Side-chain replacements in a nanobody modelled against a bacterial monooxygenase

The target was an antibiotic biosynthesis monooxygenase from Pseudomonadota, possibly a single domain of the protein. Its site comprised a helical surface, neighbouring strands and adjoining loops. Structures and effects on binding alike were computed from a predicted interface, and none was measured.

Target sequence: MSGPEILVKCLGKATKGKIKMITLIMRVRIKADQVDVFTGLVTQLATDVYANEPDCLAFEVRQSQEDPTLFVFYECFRNQEAHSAHPDMPYHKAMSEAGWDCVDGEPQIEYLTPLAGAPAAFRGA

Starting nanobody, 120 residues: QVQLQESGGGLVQAGGSLRLSCAASGSVRLIIPMGWYRQAPGKQRELVAHSLRGGGTDYADSVKGRFTISRDNAKNTVYLQMNSLKPEDTAVYYCNAIALTGRRLEGNYWGQGTQVTVSS

Modelled complex:
Amino acid sequence: MSGPEILVKCLGKATKGKIKMITLIMRVRIKADQVDVFTGLVTQLATDVYANEPDCLAFEVRQSQEDPTLFVFYECFRNQEAHSAHPDMPYHKAMSEAGWDCVDGEPQIEYLTPLAGAPAAFRGA
Amino acid sequence: QVQLQESGGGLVQAGGSLRLSCAASGSVRLIIPMGWYRQAPGKQRELVAHSLRGGGTDYADSVKGRFTISRDNAKNTVYLQMNSLKPEDTAVYYCNAIALTGRRLEGNYWGQGTQVTVSS
């Protein structure tokens, strides 16, 4: 980025639908008797992601304090290539297949536009 | 299992237009990003355009202003309108999607490809 208007105007500057960094939240509801199984699966997944996917800029898993069957994933990828490669990793395939039976209903996924506080990609990491 | 089927490729003169389509079928519950990659002979596969489920898009610099991606989430279909085609756009175009299926939380899927040839 260059020029003095970059931080404020570039974030608000509409190049209409152009997003390189991929940021998303996924909400997953888990069958009550599968919460411990799923927790183990996603804990291992997060470990493997951080060890093996340097272009996954954030991979954070949270569990609701009020409803322990609700899990929230916050994920950020440098670009679409990194996003597409993520599910191809052998540890992701293993987690995704085992985790399929744990899920109660359809996961909700929402893509987000980075506005402020973007991690490594925004700061040039 | 998810299958992606491309259509709309072919031979076209420089300056012409083509519209590619890619429909997803099979045990698809939800498709999240869909997009197009291309591979010319002797080159690496490169991203052309992608569309996120919420409407965000991105394009390779070489096609900005000439190509437009759109999607129909109800039909699990993505389209690539290619205008002002150039010989350097000649490539096999591949549809790509990340999808949730009835068997797997997330998977990465590819079509078989469709040839686009732009003659001088």

Residues were numbered sequentially along each chain, without an antibody numbering scheme. Each step made one replacement in the running best and was judged against it.

The first step, I32→L, changed a CDR1 residue lying against target I109 and Y111. The call was that binding went up, and L32 was carried forward. Leucine kept both partners, while binder P33 gained contact with target Y111 and binder L47 with target Q80. Branching farther from the backbone may have let the loop settle better.

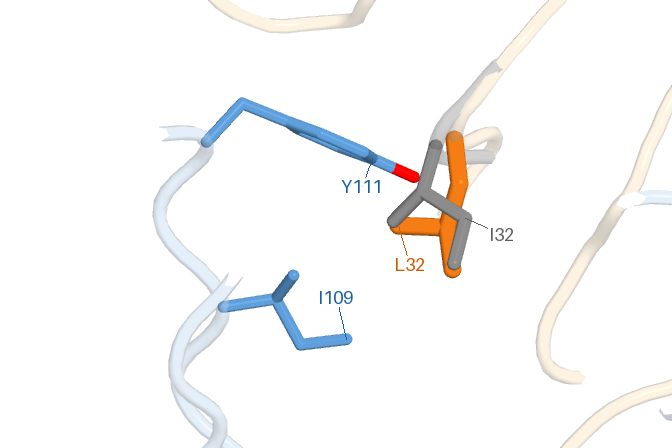
I32→L beside target I109 and Y111, with the old side chain gray, the new one orange and target residues blue. Each close-up shows one of several predicted models, with close polar atoms joined by dashes; the description keeps to bonds found in a majority of the models.

L30→V shortened a CDR1 residue that only grazed target E106, P107 and I109. The predicted effect on binding was null, so leucine stayed. Valine rested on target E106, apparently too peripheral a contact to matter.

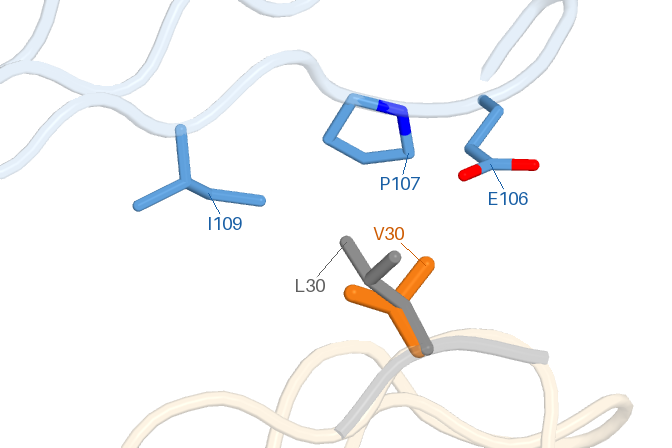
L30→V with target E106, P107 and I109.

In CDR3, L100→I altered a residue packed against target P107 and I109. Afterwards the binder was expected to bind more tightly, and I100 joined the running best. Isoleucine kept P107 and exchanged I109 for target W100, while binder R104 reached target E97. Its shape probably suited the nonpolar surface of the tryptophan.

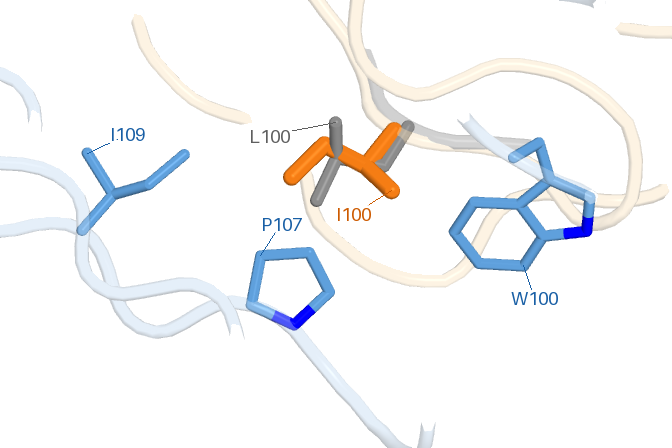
L100→I with target W100, P107 and I109.

L105→I made the same exchange at a CDR3 residue that contacted target S96, G99, W100 and V103 and hydrogen-bonded to S96 through its backbone. Binding was predicted to fall, and leucine was retained. Isoleucine kept the bond and reached target M26 but no longer packed against S96, suggesting that this hollow was selective for shape.

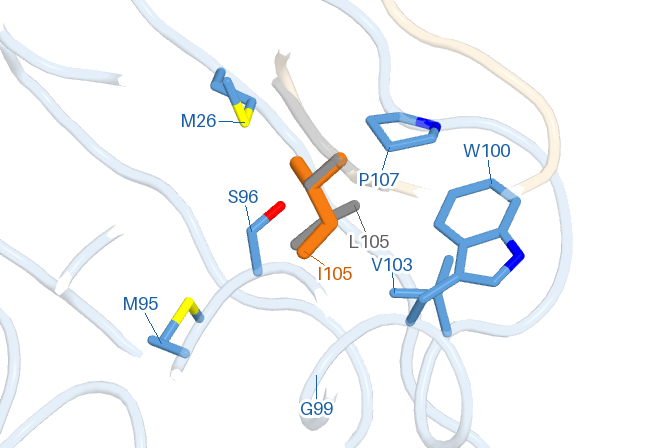
L105→I among target M26, S96, G99, W100 and V103.

G54→D added an acidic side chain at a CDR2 position with no lasting target contact. The computed effect was unfavorable, and glycine stayed. Aspartate lay against target Y111 and hydrogen-bonded to its backbone, but binder L32 lost that tyrosine. The new bond may not have repaid the cost of stripping water from a charge or restricting the turn.

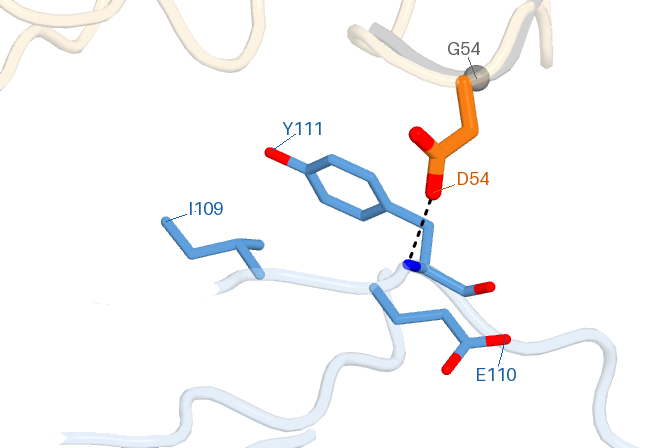
G54→D near target I109, E110 and Y111.

G102→P replaced a CDR3 glycine whose backbone hydrogen-bonded to target W100. The binder was then expected to bind far more loosely, and proline was discarded. The bond survived, but binder R29 lost contact with target W100 and binder R104 with target E97. The proline ring plausibly constrained the loop in an unsuitable shape.

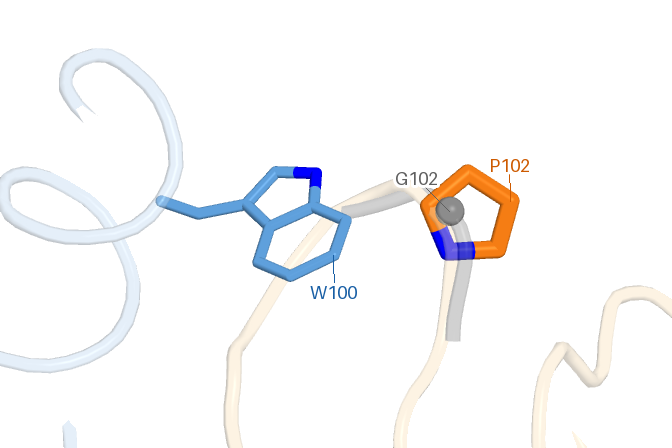
G102→P beside target W100.

P33→S changed a CDR1 proline resting on target Q80 and Y111. The call put binding up, and S33 was carried forward. Serine hydrogen-bonded to Q80, binder Y37 formed a hydrogen bond to target S84, and binder N108 gained contact with target P87. A small polar group probably satisfied the glutamine while letting neighbouring residues approach.

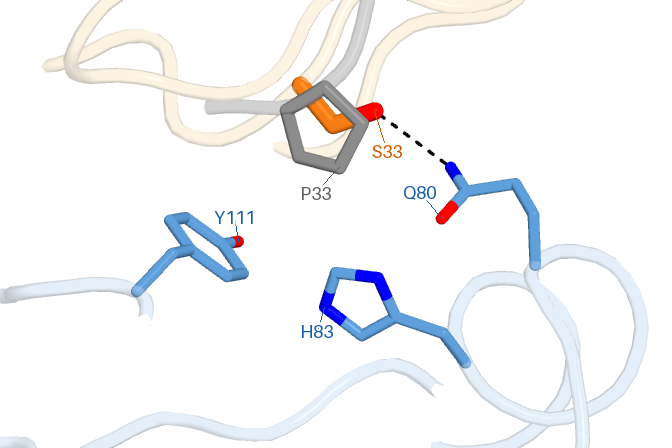
P33→S with target Q80, H83 and Y111.

G107→E placed a charge at a CDR3 position that just brushed target P87. Its predicted effect was unfavorable, so glycine remained. Glutamate only skimmed target P87 and S96. Although binder L105 gained target M95, binder R104 lost both its hydrogen bond to the P87 backbone and its contact with target K93, and binder R29 left target W100. The loop may have needed glycine's flexibility.

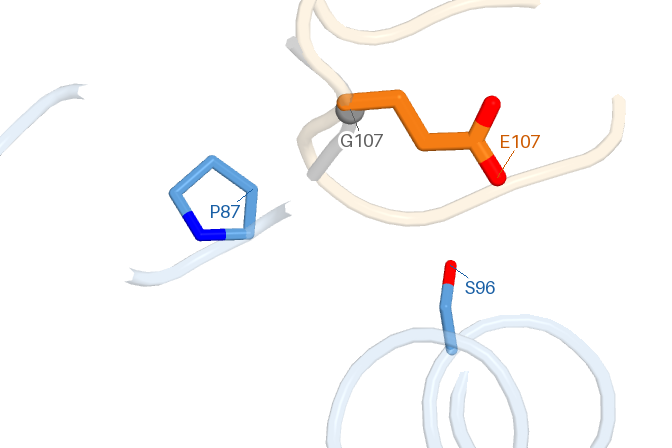
G107→E near target P87 and S96.

S33→I put a hydrocarbon in place of the serine bonded to target Q80. Much looser binding was expected, and serine was kept. Isoleucine touched target Q80, H83 and Y111 but could not make the hydrogen bond. The Y37 and N108 contacts that had arrived with serine disappeared, as did that between binder R29 and target W100. Bulk here probably held the surfaces apart.

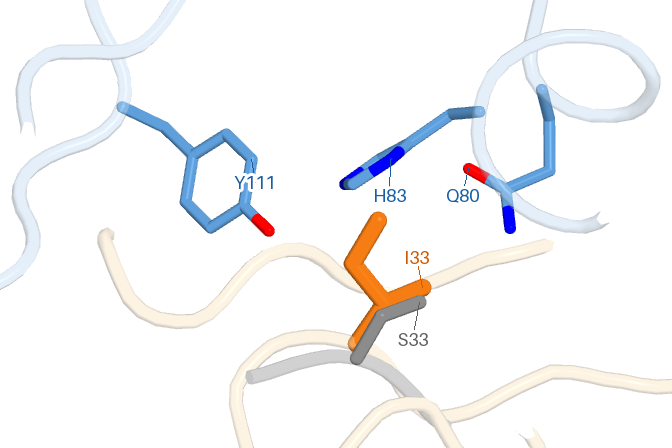
S33→I with target Q80, H83 and Y111.

S33→N exchanged the same Q80-bonded serine for an amide. The call was that binding went down, and serine again stayed. Asparagine still hydrogen-bonded to Q80, so the contacts did not explain the decline. Taken together, the variants suggested that this position needed small size as well as polarity.

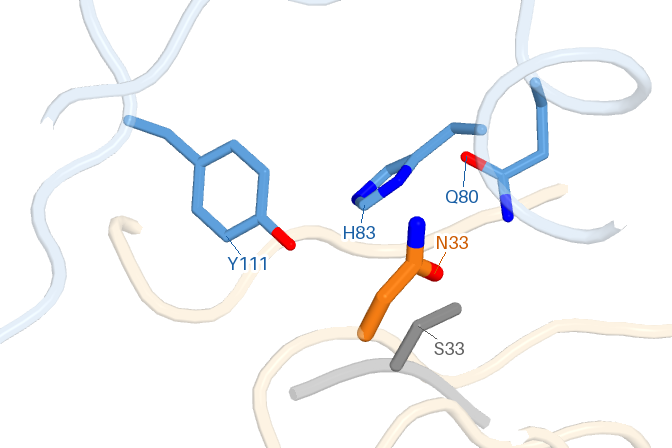
S33→N with target Q80, H83 and Y111.

L30→I returned to the leucine at the fringe of target E106, P107 and I109. The computed effect was null, leaving the running best unchanged. Isoleucine lay against target E106 and I109, and binder L105 gained target M95. As with valine, firmer contact at this edge seemed to count for little.

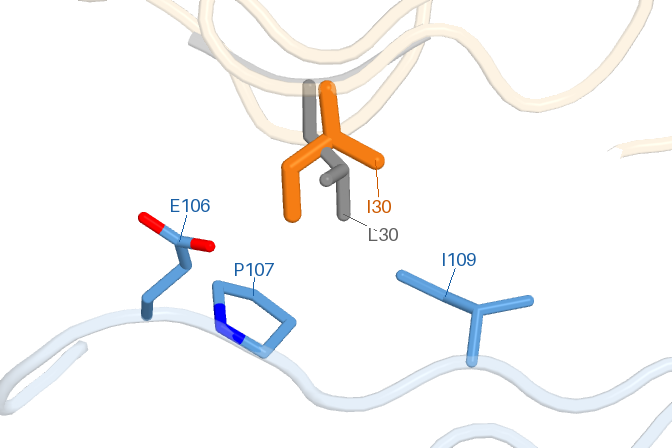
L30→I with target E106, P107 and I109.

G102→S added a small side chain where the binder backbone bonded to target W100. The binder was expected to bind as before, and glycine was retained. The bond persisted, although binder R29 lost target W100. Because proline had caused that same loss, its penalty more likely arose elsewhere, perhaps from backbone rigidity.

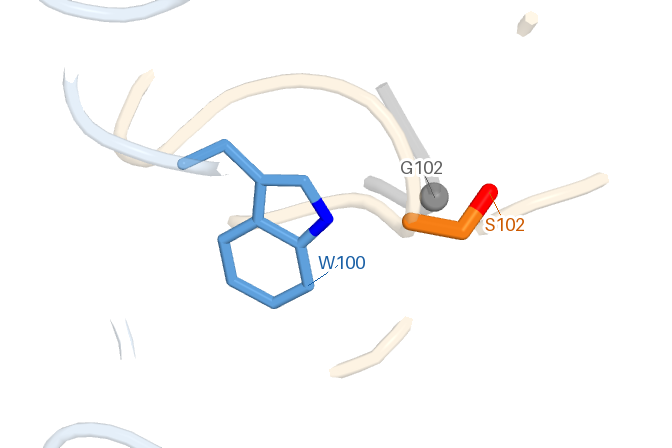
G102→S beside target W100.

L32→V shortened the CDR1 leucine, which by then packed only against target I109. Predicted binding was down, and leucine stayed. Valine touched target I109 and Y111, but binder Y37 lost its bond to target S84, binder N108 traded packing on S84 for a hydrogen bond, and binder E106 left target H92. Valine, like the original isoleucine, branches next to the backbone, which may have seated the binder less well.

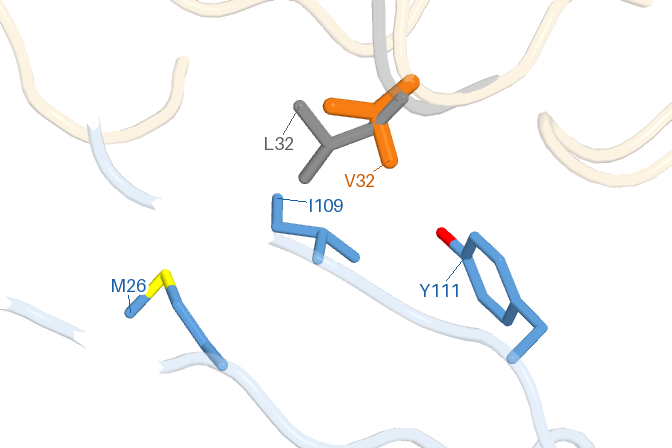
L32→V with target M26, I109 and Y111.

Y59→Q replaced a CDR2 tyrosine in only glancing contact with target G17. The predicted effect was null, and tyrosine remained. Glutamine found no consistent partner, suggesting that the ring had contributed little.

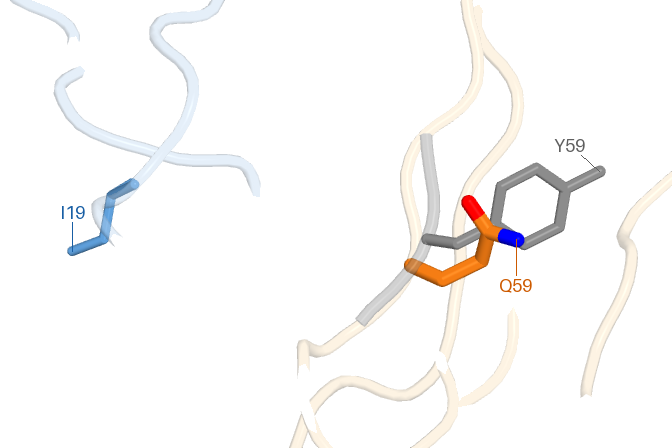
Y59→Q near target I19.

L105→Y introduced an aromatic ring where leucine nestled among target S96, G99, W100 and V103. Looser binding was expected, so leucine was kept. Tyrosine retained only packing against S96, without the backbone bond. Binder G102 and Y37 lost their bonds to target W100 and S84, respectively, and binder I100 left target P107. The ring was probably too large for the hollow.

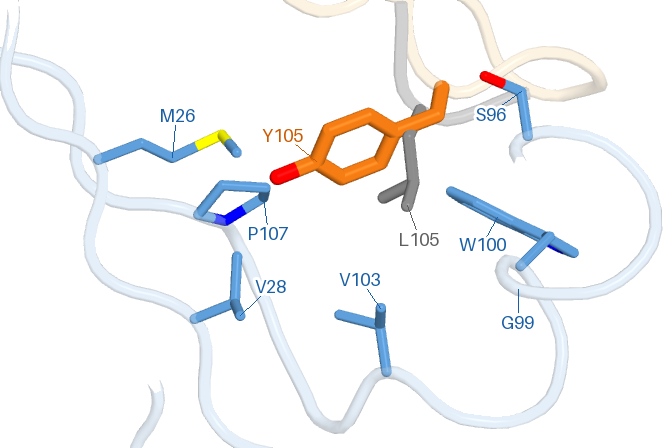
L105→Y among target M26, S96, G99, W100, V103 and P107.

Y59→G removed the side chain that skimmed target G17. The call on binding was flat, and the replacement was not adopted. Glycine made no stable contact, and a backbone-to-backbone bond between binder L105 and target S96 brought no evident benefit. The tyrosine again appeared dispensable.

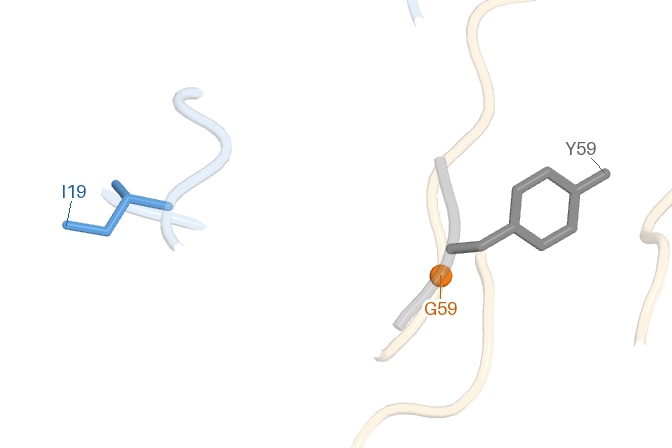
Y59→G near target I19.

Y59→D put a negative charge at that same margin beside target G17. The computed effect was null, and tyrosine stayed. Aspartate only grazed target K20, probably too loosely for the opposite charges to help, while binder L105 lost contact with target V103.

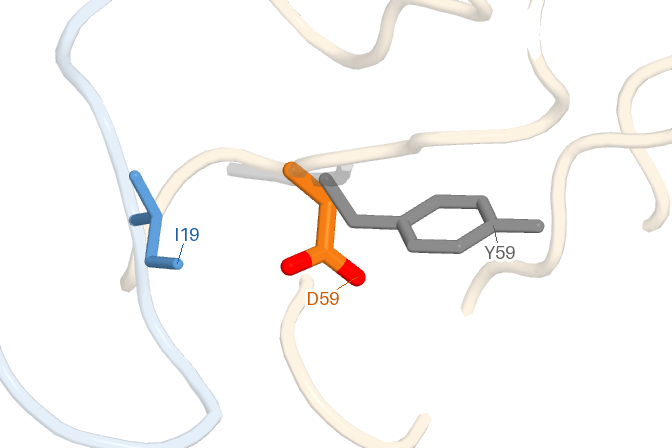
Y59→D near target I19.

The overall best design carried I32→L/P33→S/L100→I. It had a confidently modelled interface and was predicted to bind far better than the starting nanobody.

Final sequence: QVQLQESGGGLVQAGGSLRLSCAASGSVRLILSMGWYRQAPGKQRELVAHSLRGGGTDYADSVKGRFTISRDNAKNTVYLQMNSLKPEDTAVYYCNAIAITGRRLEGNYWGQGTQVTVSS

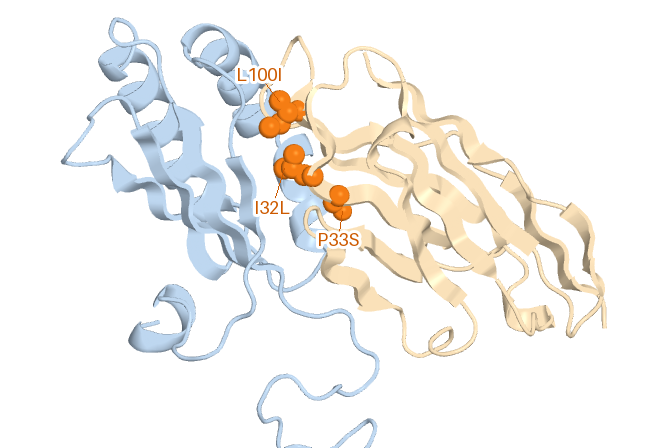
The final complex, with the target pale blue, the binder pale orange and the side chains differing from the start shown as orange spheres.

The predictions favored closely fitted aliphatic side chains on the target's nonpolar patches: leucine at binder position 32 against I109, isoleucine at 100 against W100 and P107, and leucine at 105 among S96, G99, W100 and V103. At binder position 33 they favored a small hydrogen-bonding side chain, serine, facing target Q80. Hydrogen bonds from binder Y37, G102, R104 and N108 to target S84, W100, P87 and D88 surrounded these contacts, although their individual worth was not isolated. Binder positions 30 and 59 tolerated every replacement tried, and 102 accepted serine. The predictions disfavored valine at 32, larger residues at 33, isoleucine or tyrosine at 105, proline at 102, and acidic residues in place of the glycines at 54 and 107. Overall, they favored side chains that fitted without displacing their neighbours over those that simply added contacts.